Client: How does a binder grip a surface where greasy side chains lie among charged ones? My target is a putative phosphatase from Alteromonadales, and my binder is a nanobody.

The target sequence is: MNIHPFETLALSNGAKLLFTPCPGTKAVNLEQSILQLKQQGVSMLLTLMFDKEMLENNAIKLPLLCHKYKIQWLQLPIIDDEAPQEAFHQEWQKKKDRILNEIKNKGVVAVHCKGGTGRTGTVISLLLLQLGWSADKIKQEVQLIKPKALRIQKQINYLNSQLKNSADKF

The starting nanobody is: QVQLQESGGGLVQPGGSLRLSCAASGSIDDIALTGWYRQAPGKQRELVAAIFSSGYTYYADSVKGRFTISRDNAKNTVYLQMNSLKPEDTAVYYCTALDEDPQKLYWGQGTQVTVSS

Consultant: It has to cover the nonpolar groups while leaving polar ones with partners or access to water. None of these binders has been made or tested, so all structures and binding effects are predictions. Numbering runs sequentially along each chain, with no antibody scheme. The reference is the best design so far, and each mutation is made on it.

Client: The binder's A32, in CDR1, has no steady contact with the target. Does the A32L variant lose affinity?

Consultant: No, it is predicted to gain a great deal. Leucine reaches the target's W73, probably burying ring surface that alanine is too short to cover. A32L enters the reference.

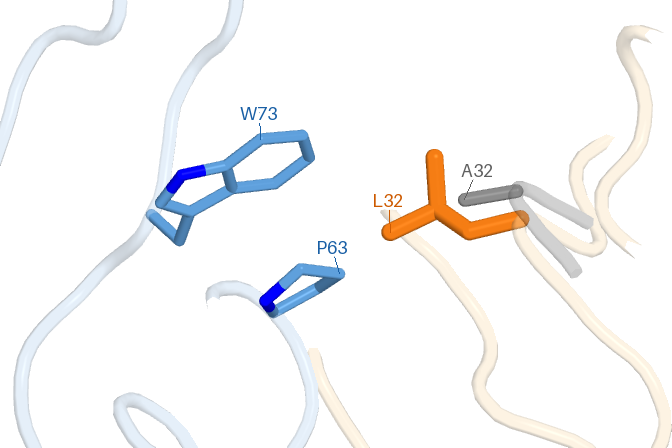
A32L beside the target's P63 and W73, with the old side chain gray, the new one orange and target residues blue. Here and below, any dashes link polar atoms that lie close in one sampled model; the discussion ignores those that don't recur across predictions.

Client: In CDR3, L98 rests against the target's P63 and H67. Does L98V give better affinity than the reference has?

Consultant: No, predicted affinity is far poorer. The variant has no reliable modelled pose, so its contacts cannot be read. Valine may be too short to fill that space. L98 stays.

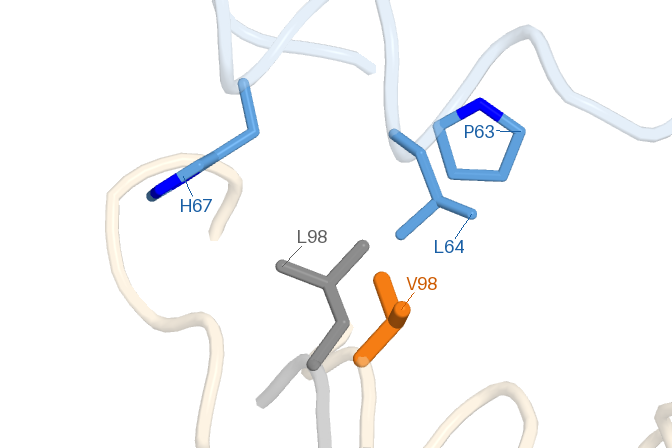
L98V with the target's P63, L64 and H67.

Client: F52, in CDR2, lies against the target's I60. Does F52Y improve complementarity?

Consultant: Yes, predicted binding improves. The ring still covers I60 and now hydrogen-bonds to its backbone. The added hydroxyl probably supplies a polar anchor without sacrificing packing. F52Y joins A32L in the reference.

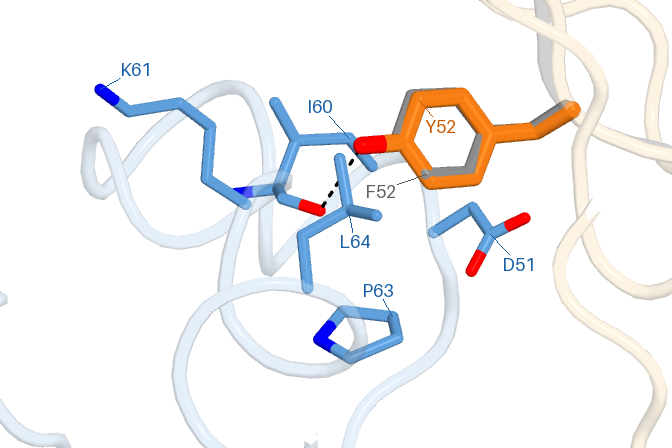
F52Y with the target's D51, I60, K61, P63 and L64.

Client: Back at L98, which meets the target's P63 and H67, what does L98Y do to affinity?

Consultant: It lowers it, in the prediction. Tyrosine keeps both partners, but its neighbors adjust: the binder's L32 gains the target's P63, while the binder's Q103 meets the target's R98 and loses its hydrogen bond to I71. Taken with valine, this suggests a space suited to leucine's size and shape. L98 stays.

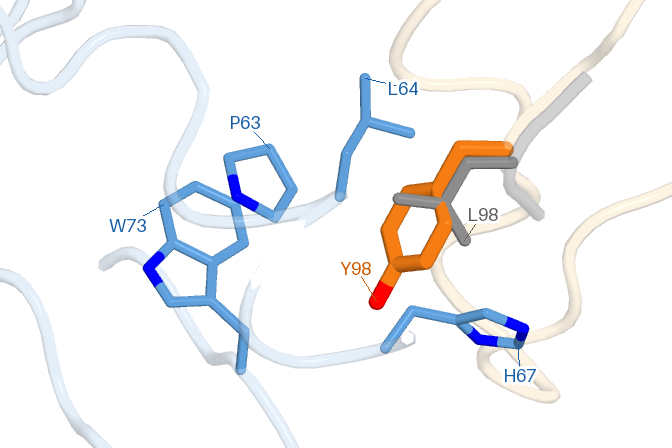
L98Y with the target's P63, L64, H67 and W73.

Client: Q103, in CDR3, hydrogen-bonds to the backbone of the target's I71 and W73 and leans on W73. Is Q103K expected to keep, gain or lose binding?

Consultant: It is expected to lose binding heavily. Those contacts give way to packing on the target's Q72 and a bond from the residue's own backbone to H67. Lysine cannot both donate and accept hydrogen bonds as an amide does, and its charge lies near the target's positive R98. Both probably hurt, and Q103 stays.

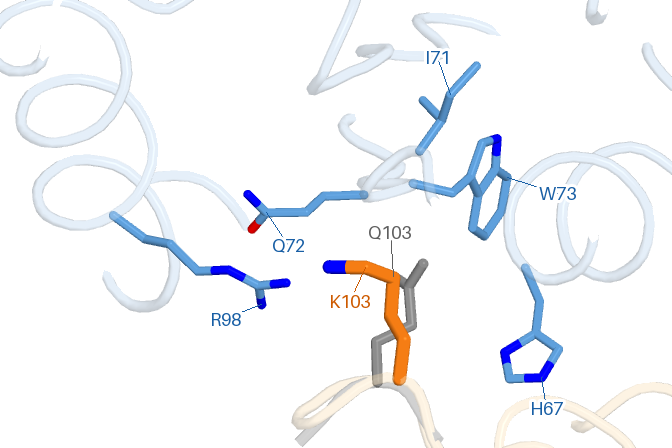
Q103K with the target's H67, I71, Q72, W73 and R98.

Client: Y58, in CDR2, covers the target's I60 and K61. Could Y58L cost the binder some grip?

Consultant: Yes, the predicted grip loosens sharply. Leucine retains K61 but misses I60, and a new contact between the binder's Y52 and the target's P63 does not compensate. The broad ring may span this surface better. Y58 stays.

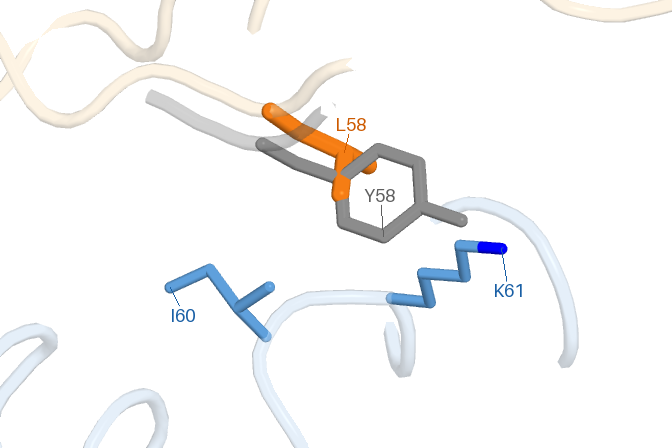
Y58L with the target's I60 and K61.

Client: Consider Q103 again, with its bonds to the target's I71 and W73 backbone. Does the Q103N variant lose affinity?

Consultant: Yes, affinity is predicted to fall, though less than with lysine. Asparagine still bonds to the W73 backbone, and its own backbone bonds to H67, but the I71 bond and the packing on W73 disappear. The amide seems to suit this spot, provided it has glutamine's reach. Q103 stays.

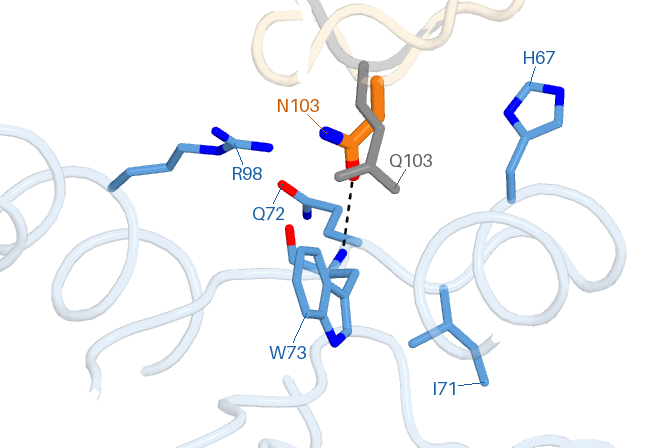
Q103N with the target's H67, I71, Q72, W73 and R98.

Client: E100, in CDR3, forms a salt bridge with the target's K95 but sits near its negative E91. Does E100I give better affinity than the reference has?

Consultant: No, predicted affinity is about equal. Isoleucine only grazes the target's R98, and the binder's L32 picks up P63. Losing an attraction and a repulsion together may roughly cancel out. E100 stays.

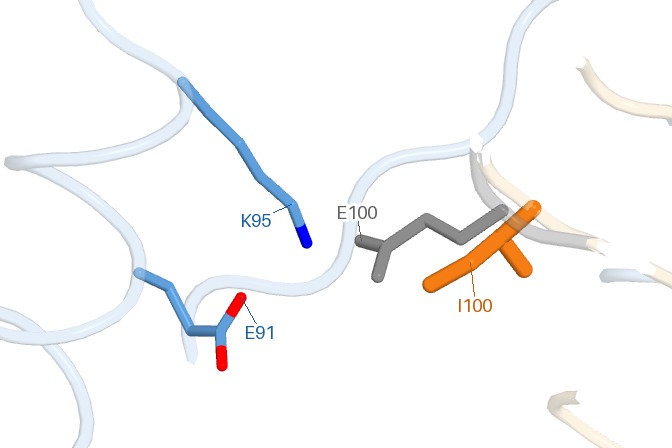
E100I with the target's E91 and K95.

Client: With E100 still between the target's K95 and E91, does E100D improve complementarity?

Consultant: No, computed binding is essentially unchanged. The shorter acid keeps both the salt bridge and the like-charged neighbor, which probably preserves the balance. The binder's Q103 loses its bond to I71 without evident cost, so that bond alone is unlikely to explain the earlier losses. The reference stands.

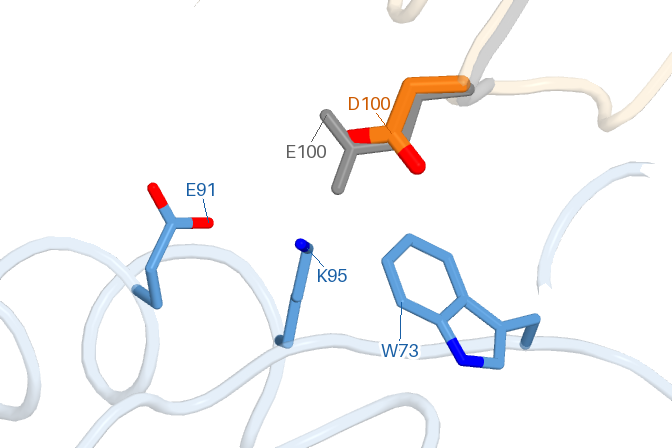
E100D with the target's W73, E91 and K95.

Client: Y56, in CDR2, lies across the target's D51, K52 and L55. What does Y56V do to affinity?

Consultant: It raises the predicted affinity. Valine keeps D51 and L55, gives up K52 and gains I60. A compact nonpolar group probably nestles against L55 and I60 better than the long ring does. The reference now carries A32L+F52Y+Y56V.

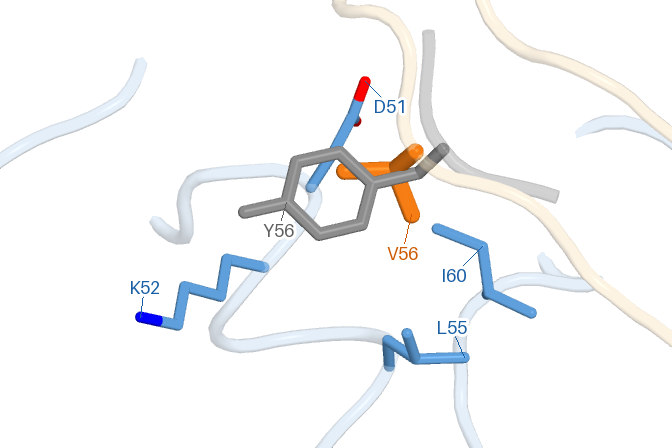
Y56V with the target's D51, K52, L55 and I60.

Client: Y52 packs against the target's I60 and bonds to its backbone. Is Y52E expected to keep, gain or lose binding?

Consultant: A large loss is expected, and no dependable pose emerges. Plausibly, glutamate strips away the aromatic cover and puts a charge against nonpolar surface, although there are no contacts to confirm that. Y52 stays.

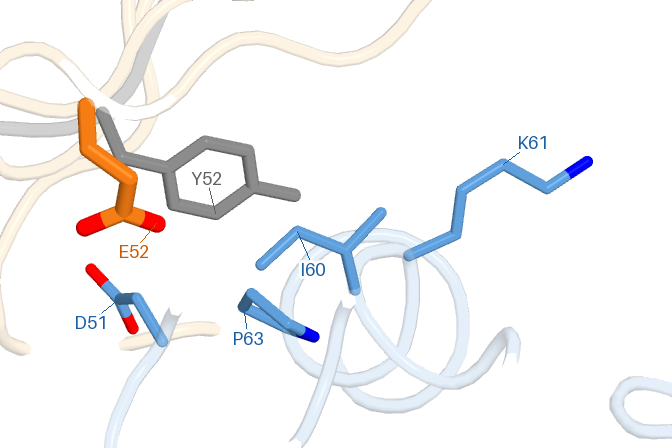
Y52E, laid onto the earlier design's pose, with the target's D51, I60, K61 and P63.

Client: Returning to Y58, on the target's I60 and K61, could Y58M cost some grip?

Consultant: Yes, the modelled grip is far looser. Yet methionine keeps both partners and adds L64. Elsewhere, the binder's Y52 and Q103 gain the target's P63 and Q72, respectively, while its L47 and S54 lose packing on K61 and D51. A flexible chain may support the interface less well than a rigid ring, even while touching the same residues. Y58 stays.

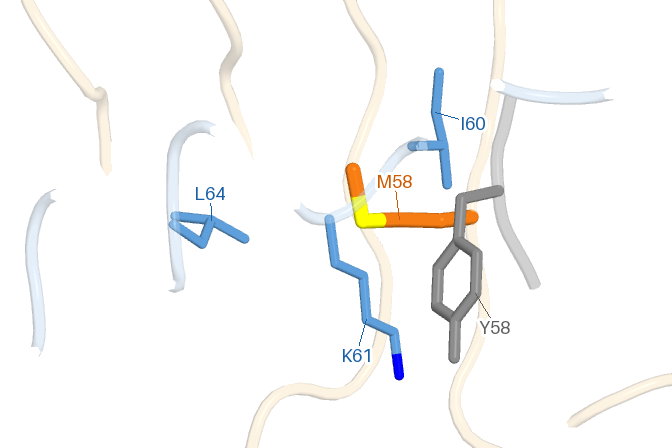
Y58M with the target's I60, K61 and L64.

Client: Does Y58K, replacing that same ring over I60 and K61, lose affinity?

Consultant: Yes, it is predicted to, though less than leucine or methionine. Lysine still lies against both target residues, so the missing ring is again the likely cause. The contacts do not explain why it suffers less. Y58 stays.

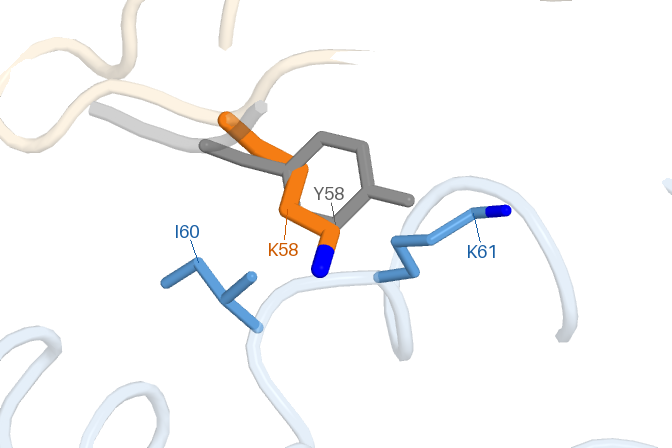
Y58K with the target's I60 and K61.

Client: K104, in CDR3, only brushes the target's H67. Does K104D give better affinity than the reference has?

Consultant: No, the two are predicted to be about equal. Aspartate makes the same glancing contact, and the binder's Q103 settles against W73. This position is probably too peripheral for its charge to matter. K104 stays.

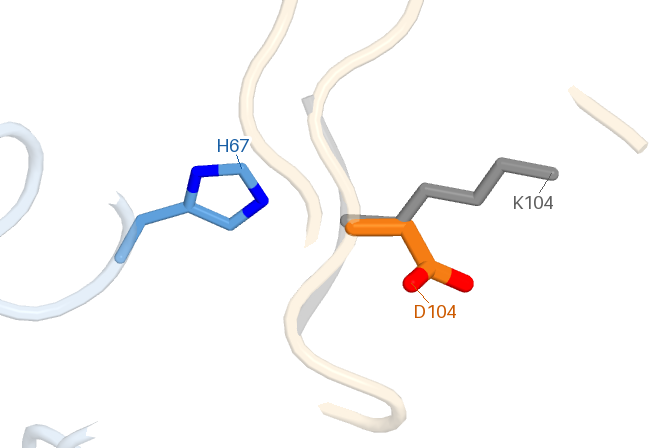
K104D with the target's H67.

Client: E100 still pairs with the target's K95, near E91. Now that the reference includes Y56V, does E100D improve complementarity?

Consultant: No, predicted binding again holds steady. Aspartate keeps the salt bridge and this time avoids E91, while the binder's Q103 gains packing on W73 and loses its I71 bond. Escaping the like charge brings no net benefit, suggesting that this position has little influence. E100 stays.

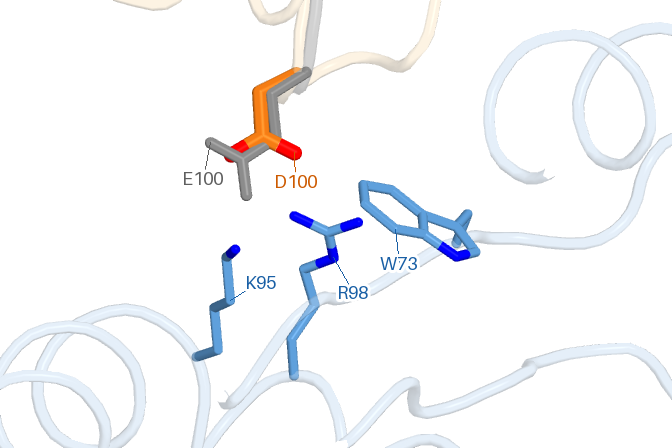
E100D with the target's W73, K95 and R98.

Client: V56 sits against the target's D51, L55 and I60. What does V56L do to affinity?

Consultant: It lowers the computed affinity. Leucine keeps those partners and reaches K52, as tyrosine does, while the binder's Q103 gains Q72. Both larger residues trail valine, suggesting that a compact shape matters more here than extra reach. V56 stays.

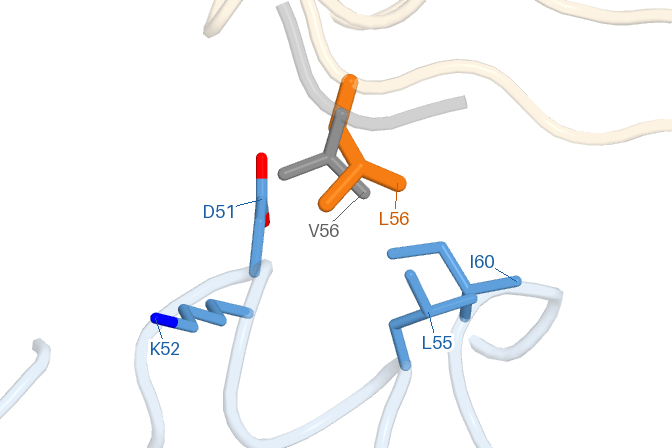
V56L with the target's D51, K52, L55 and I60.

Client: Which design is best overall?

Consultant: It is A32L+F52Y+Y56V, which has a confidently modelled interface and is predicted to bind far better than the starting nanobody.

Its sequence is: QVQLQESGGGLVQPGGSLRLSCAASGSIDDILLTGWYRQAPGKQRELVAAIYSSGVTYYADSVKGRFTISRDNAKNTVYLQMNSLKPEDTAVYYCTALDEDPQKLYWGQGTQVTVSS

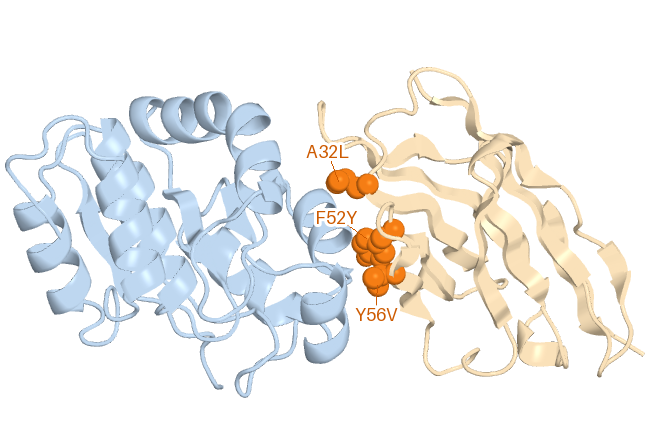
The whole final complex, with the target pale blue, the binder pale orange and the side chains that differ from the start as orange spheres.

Client: What does this target want from a binder?

Consultant: The predictions favor closely fitted nonpolar packing, supported by hydrogen bonds to the target's backbone. On the binder, that means leucine at 32 against W73, leucine at 98 against P63 and H67, and compact valine at 56 against L55 and I60. They favor tyrosine at 52 to cover I60 and bond to its backbone, tyrosine at 58 across I60 and K61, and glutamine at 103 to reach the I71 and W73 backbone.

The binder's L33, L47, S54, D101 and L105 also make contact, but are never varied, so their preferences are unknown. Positions 100 and 104 tolerate the charge changes tried. The predictions argue against giving up the ring at 52 or 58, enlarging 56, moving to valine or tyrosine at 98, and putting a shorter amide or a positive charge at 103.